# Antibody Recognition of Peptidase Inhibitor I78

The target was peptidase inhibitor I78 from Brevundimonas.

Target sequence: MNPTADLCRAGEMQWLVGKPKTEIPVPVDVVSRRVTCTTCPVTEDYSPTRLNIFFNEQTSVVEQVRCG

Starting antibody Fv, with heavy (HC) and light (LC) chains each numbered sequentially: VH: QVQLVQSGAEVKKPGSSVKVSCKASGGTFSRHVYHWVRQAPGQGLEWMGEILPVLDEIDYNQRFKGRVTITADESTSTAYMELSSLRSEDTAVYYCARPPFTAGSASNTIWGQGTLVTVSS VL: DIVMTQTPLSLSVTPGQPASISCRSSQSLLHYDGNTYLHWYLQKPGQSPQLLIYEVSNRASGVPDRFSGSGSGTDFTLKISRVEAEDVGVYYCMQVSKGTLTFGQGTKLEIK

Predicted starting complex, target first:
Amino acid sequence: MNPTADLCRAGEMQWLVGKPKTEIPVPVDVVSRRVTCTTCPVTEDYSPTRLNIFFNEQTSVVEQVRCG
Amino acid sequence: QVQLVQSGAEVKKPGSSVKVSCKASGGTFSRHVYHWVRQAPGQGLEWMGEILPVLDEIDYNQRFKGRVTITADESTSTAYMELSSLRSEDTAVYYCARPPFTAGSASNTIWGQGTLVTVSS
Amino acid sequence: DIVMTQTPLSLSVTPGQPASISCRSSQSLLHYDGNTYLHWYLQKPGQSPQLLIYEVSNRASGVPDRFSGSGSGTDFTLKISRVEAEDVGVYYCMQVSKGTLTFGQGTKLEIK
């Protein structure tokens, strides 16, 4: 099995896929988290502890949750 | 209907600790951010911290500087706030709240009934 | 820390008259995502706070349209176009940004 850790715990957040973006939990500290649309510009840096949540801009439905 | 039901009022001596519970109904407990807010008599609201149980992600107001511990027990759908080294100025009503603070919907704004903690010698 | 300052701290209003409450932050509340997470709460006597306005100007569900919010940057205003007896209580502005959550001191609204 791949020993690479899910350091942002994206696996625990997969239930968001298919939900409206309004269901995304938003704690006060957003430094380790990126919430943006699937076609919106993002930085090209990689951060293994940053949780990314991408929603469809037109439907506002969450499509992808991953670290990076 | 989702409700947040808090533990009952407590009377404490200075120097001791108090642990207030906040039981959530309605399922999906771990998927919401739970905040703790207190209100001293005749005073305003003061944020103490928060937890997102699904990620065990916890944030504290630095004004409490290590005196506050926030935890959650997913098996009982209960969040906890413990305040140690109590002082008389910690006398307040302590509220838990499920996310009133983000975009979208006031339907996500749920407050517990409050727990009065009185600190006196 | 971000300091939230409300004015006035107390307001006495004749029913049917307008009311206006100001909230000023010590630094801009404009988030890098372009949103402003500034909210208004009402705490009626003996009750937990309830959300009135979220993200500057959006009324929460069930809130009458006589309540409105406006502002940007560091200056925000809650207006009640015609105060009613049920509006008594303490109004708080609240911000969420940069890992902090801060309430204003509150504005007590009373009926004359």

All structures were modeled, and every effect on binding was a prediction rather than a measurement.

## Mutant 1

The mutant combining HC valine 33 to leucine and HC glutamate 50 to isoleucine showed reduced predicted binding. Val33, in CDR-H1, had rested against target Pro25 and Pro27, whereas Leu33 met Val26 in a shifted pose. In CDR-H2, Ile50 still touched target Val28 but could not replace the glutamate's hydrogen bond to its backbone. Either mutation could have been responsible, and the starting design remained the baseline.

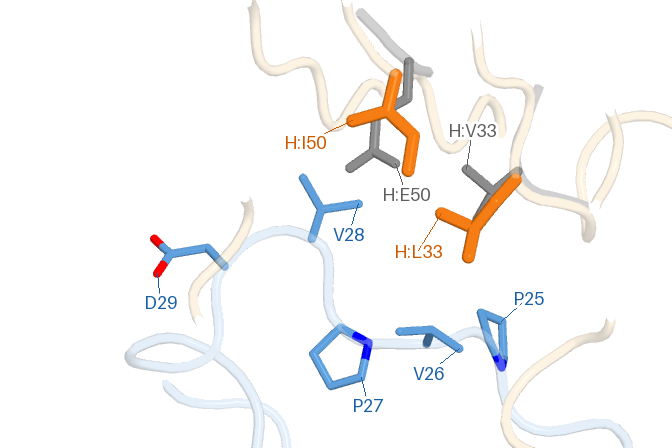
HC valine 33 to leucine and glutamate 50 to isoleucine, with old side chains gray, new ones orange and target Pro25 through Asp29 blue. In every panel, a dashed line is a polar contact in that particular model; the text follows the consensus of the predictions, so the two can differ.

## Mutant 2

HC valine 54 to tryptophan with HC threonine 102 to methionine was predicted to weaken binding greatly. Val54 (CDR-H2) had contacted target Glu12 and Met13, and Thr102 (CDR-H3) target Val26. The bulky indole may have fitted poorly, but no reliable pose emerged to support an explanation.

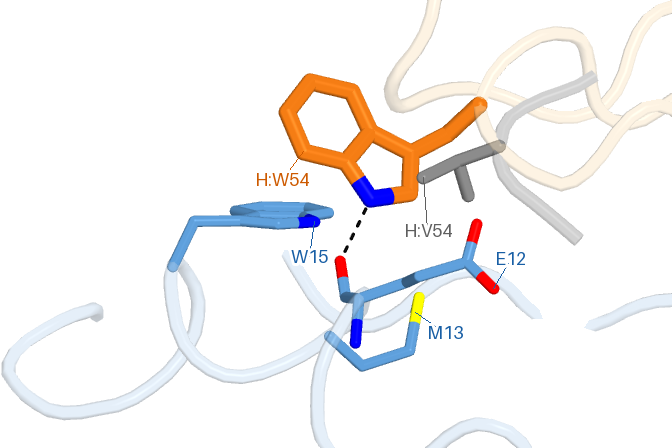
HC valine 54 to tryptophan beside target Glu12, Met13 and Trp15.

## Mutant 3

With HC phenylalanine 101 to asparagine and LC glycine 99 to lysine, predicted binding improved. Phe101, in CDR-H3, had lacked a stable partner, while Asn101 lay along target Glu23, Ile24 and Pro25 and hydrogen-bonded to the Glu23 backbone. Lys99, in CDR-L3, preserved the main-chain hydrogen bond with target Val28 and brought a positively charged side chain against Asp29. Their separate contributions were unresolved, and both entered the baseline.

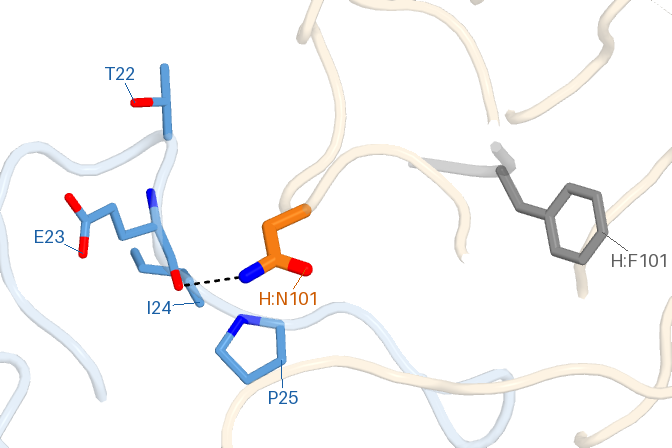
HC phenylalanine 101 to asparagine near target Thr22 through Pro25, with the old binder superposed on the new pose.

## Mutant 4

Relative to the new baseline, HC valine 33 to isoleucine with LC tyrosine 32 to histidine was expected to bind worse. Ile33 reached target Pro25 and Val26 in addition to Pro27. His32, in CDR-L1, only grazed target Val31, as tyrosine had. The wider packing brought no net benefit, and the contacts offered no clear reason.

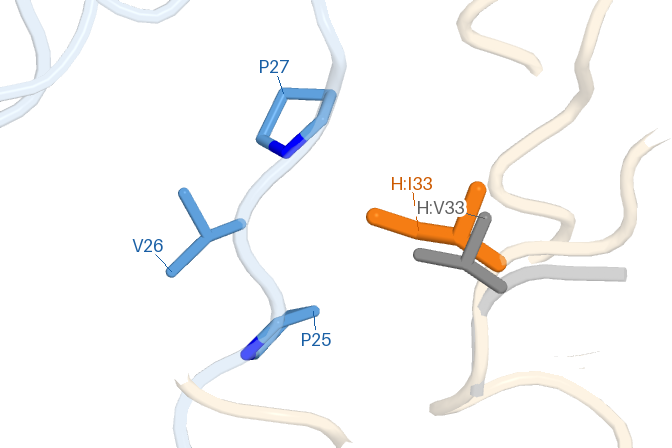
HC valine 33 to isoleucine beside target Pro25, Val26 and Pro27.

## Mutant 5

Introducing LC tyrosine 32 to methionine and LC threonine 100 to tryptophan lowered computed binding. Met32 gave up the faint contact with target Val31, and Trp100, in CDR-L3, merely brushed target Val28 despite its size. Neighboring LC Lys99 also lost its packing against target Asp29, suggesting that the loop had been disturbed.

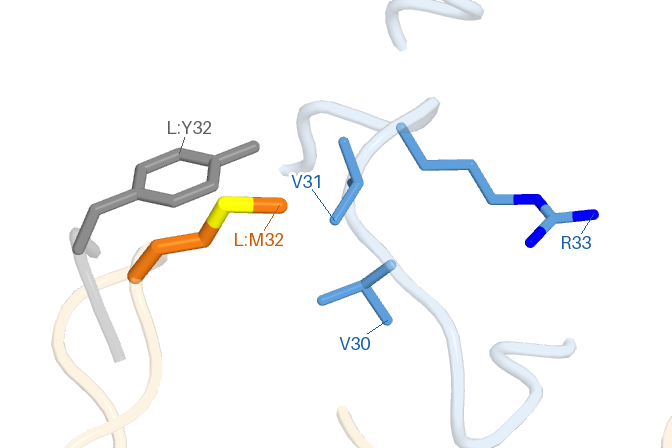
LC tyrosine 32 to methionine near target Val30, Val31 and Arg33.

## Mutant 6

The mutant carrying HC glutamate 50 to aspartate and HC aspartate 59 to leucine bound far more weakly than the baseline in the model. Both original CDR-H2 residues had touched target Val28, and Glu50 had hydrogen-bonded to its backbone. Aspartate, one methylene shorter, may have been unable to reach, although the complex was too uncertain to confirm this or exclude an effect of Leu59.

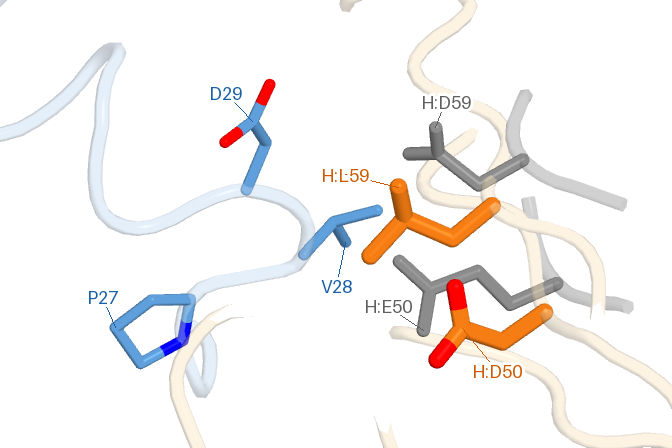
HC glutamate 50 to aspartate and aspartate 59 to leucine beside target Pro27, Val28 and Asp29.

## Mutant 7

The HC leucine 55 to tyrosine mutant showed sharply reduced predicted binding. Leu55, in CDR-H2, had made a backbone hydrogen bond to target Arg9 and nestled against Glu12 and Met13. This mutation alone left the model without a dependable binding pose, suggesting that the site accommodated a branched aliphatic side chain better than a long, rigid aromatic one.

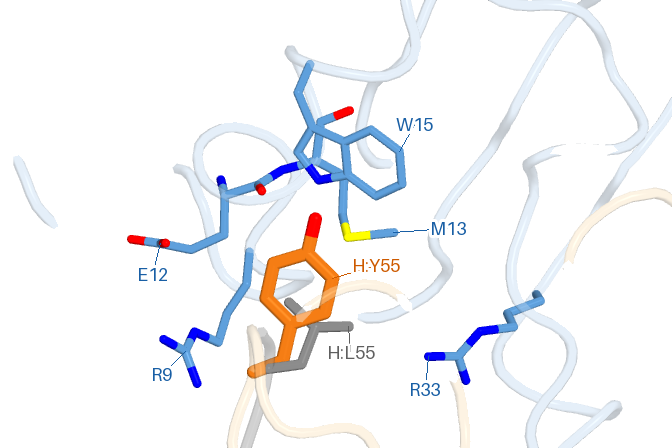
HC leucine 55 to tyrosine, superposed on the earlier pose, near target Arg9, Glu12, Met13, Trp15 and Arg33.

## Mutant 8

HC asparagine 101 to tyrosine with LC lysine 99 to histidine was predicted to weaken binding severely. Tyr101 touched target Val26 instead of Glu23 through Pro25, forfeiting the hydrogen bond to Glu23. His99 retained the main-chain bond with target Val28 and added a hydrogen bond to Asp29. Aromatic bulk at HC 101, diminished positive charge at LC 99, or both could have caused the decline.

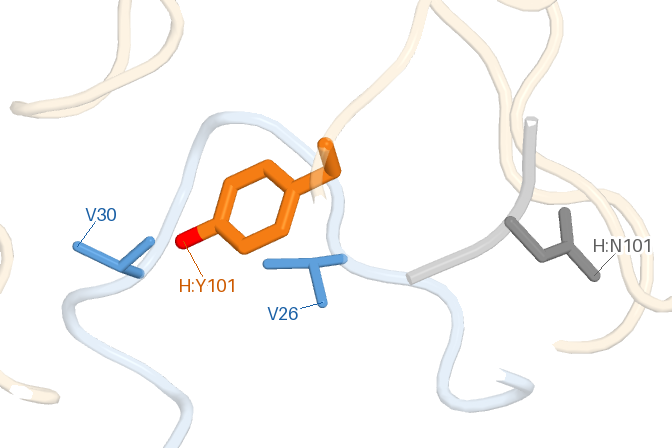
HC asparagine 101 to tyrosine near target Val26 and Val30, with the old binder superposed on the new pose.

## Mutant 9

With LC lysine 99 to glutamate, predicted binding deteriorated. Glu99 still lay against target Asp29, but now paired two negative charges, and the main-chain hydrogen bond with Val28 disappeared. HC Asp59 also came close to that target aspartate. Repulsion within this acidic cluster was a plausible cause.

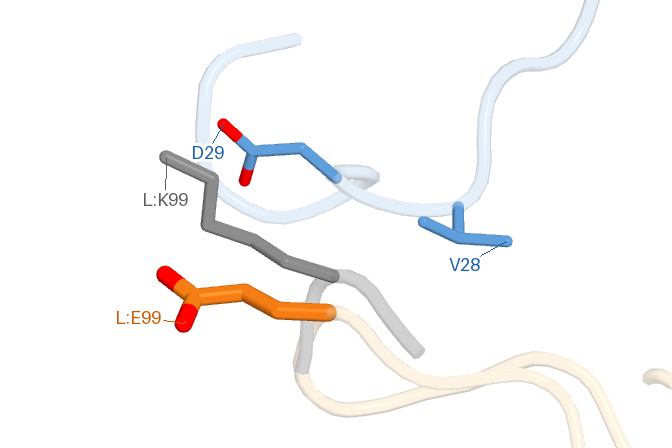
LC lysine 99 to glutamate beside target Val28 and Asp29.

## Mutant 10

Relative to the baseline, HC asparagine 101 to methionine was expected to bind about equally well. Met101 made no persistent contact, surrendering the hydrogen bond and packing along target Glu23 through Pro25, while HC Val33 regained target Pro25. The asparagine's contacts therefore seemed dispensable or readily compensated. Asn101 stayed in the baseline.

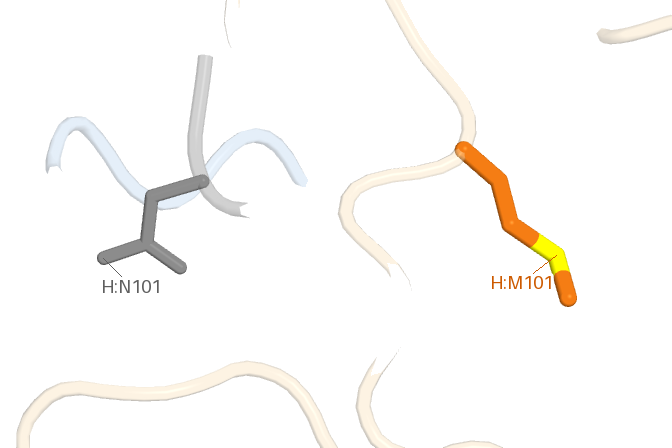
HC asparagine 101 to methionine, with the old binder superposed on the new pose and no target residue close enough to draw.

## Mutant 11

Introducing HC arginine 31 to serine and LC tyrosine 32 to methionine greatly lowered computed binding. Ser31, in CDR-H1, still touched target Trp15 and removed a positive charge near target Lys19. Met32 again lost target Val31. A long arginine may have covered the tryptophan ring better than serine could, but neither mutation was tested alone.

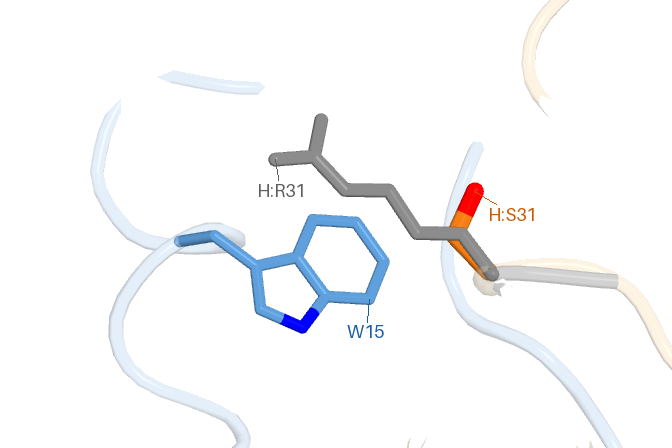
HC arginine 31 to serine beside target Trp15.

## Mutant 12

The HC valine 54 to tyrosine mutant bound much more weakly than the baseline in the model. Val54 had only skimmed target Arg9, Glu12, Met13 and Trp15. Tyr54 pressed against target Glu12 and Trp15 and hydrogen-bonded to the Glu12 backbone. These gains did not explain the outcome, although the result with tryptophan in mutant 2 was also consistent with poor tolerance of large rings here.

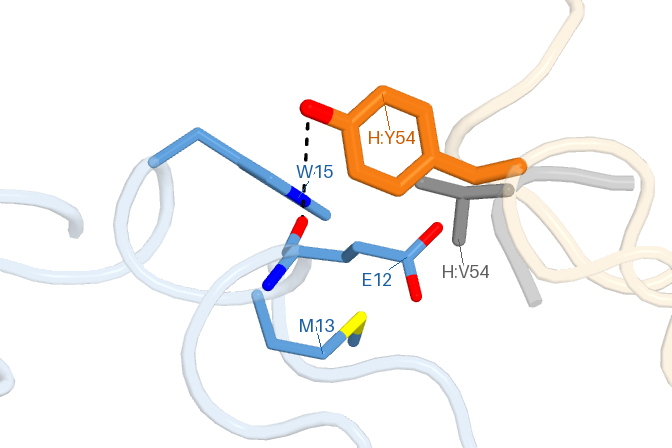
HC valine 54 to tyrosine beside target Glu12, Met13 and Trp15.

## Mutant 13

The HC threonine 102 to phenylalanine mutant showed improved predicted binding. Thr102 had leaned on target Thr22 and shared a main-chain hydrogen bond with Ile24. Phe102 kept that bond while reaching target Lys21, Ile24, Val26, Val35 and Phe55. Its ring probably buried a largely hydrophobic patch that the small, polar threonine had left uncovered. The mutation joined the baseline.

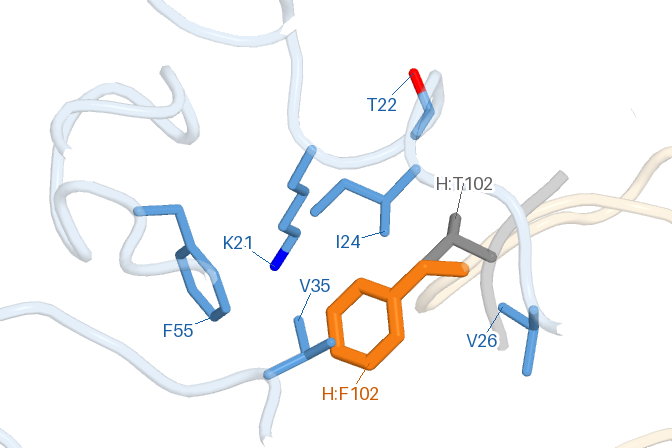
HC threonine 102 to phenylalanine among target Lys21, Thr22, Ile24, Val26, Val35 and Phe55.

## Mutant 14

HC glycine 104 to alanine with LC lysine 98 to asparagine was predicted to strengthen binding. Ala104 (CDR-H3) grazed target Thr22, where glycine had made no lasting contact. Asn98 (CDR-L3) brushed target Val28 and Val30, as lysine had, and also Val31. The clearer changes lay in CDR-L1, where LC His31 gained a hydrogen bond to the target Arg33 backbone, and LC Tyr32 settled against target Val31 and bonded to its backbone. The benefit thus appeared indirect, perhaps through loop positioning, and both mutations were retained.

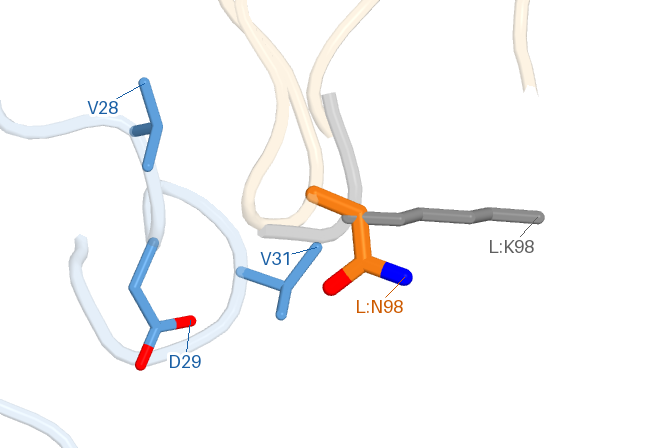
LC lysine 98 to asparagine near target Val28, Asp29 and Val31.

## Mutant 15

With HC proline 100 to alanine, predicted binding declined. Pro100, in CDR-H3, had made only a glancing contact with target Val26, which alanine lost. Farther away, LC His31 lost its bond to the target Arg33 backbone, and LC Tyr32 its packing against target Arg34 and Arg50. The rigid proline may have helped to organize the neighboring loops.

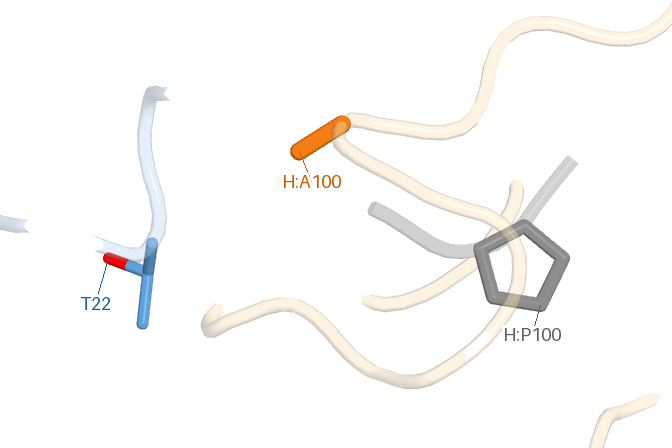
HC proline 100 to alanine near target Thr22, with the old binder superposed on the new pose.

## The final design

Mutant 14 was the best overall, with predicted binding far better than that of the starting design. It carried HC Asn101, Phe102 and Ala104 together with LC Asn98 and Lys99.

Final sequence: VH: QVQLVQSGAEVKKPGSSVKVSCKASGGTFSRHVYHWVRQAPGQGLEWMGEILPVLDEIDYNQRFKGRVTITADESTSTAYMELSSLRSEDTAVYYCARPPNFAASASNTIWGQGTLVTVSS VL: DIVMTQTPLSLSVTPGQPASISCRSSQSLLHYDGNTYLHWYLQKPGQSPQLLIYEVSNRASGVPDRFSGSGSGTDFTLKISRVEAEDVGVYYCMQVSNKTLTFGQGTKLEIK

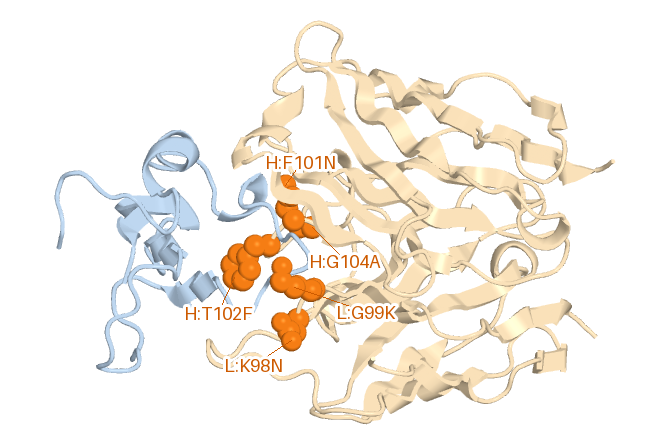
The final complex, with the target pale blue, the binder pale orange and side chains that differ from the start as orange spheres.

## What the predictions favored

The predictions favored a binder that combined nonpolar packing with hydrogen bonds to the target backbone. Target Val28 was central, surrounded by HC Trp47, Glu50 and Asp59 and LC Val96, with its backbone held by HC Glu50 and LC Lys99. Lysine at LC 99 also suited target Asp29, forming a salt bridge in the final model. Phenylalanine at HC 102, the only improvement isolated by a single mutation, covered the patch around target Ile24, Val35 and Phe55. The polar LC residues His31, Tyr32, Asp33 and Asn35 bonded to the target backbone between Val30 and Val35.

Elsewhere, the models preferred aliphatic side chains at HC 54 and 55 and proline at HC 100, while HC 101 accepted asparagine or methionine. Support for keeping HC Arg31, Val33, Glu50 and Asp59 and LC Tyr32 was less direct, since they were mutated only in pairs. The clearest changes to avoid were large aromatic rings at HC 54 or 55, a negative charge at LC 99, and loss of the proline at HC 100.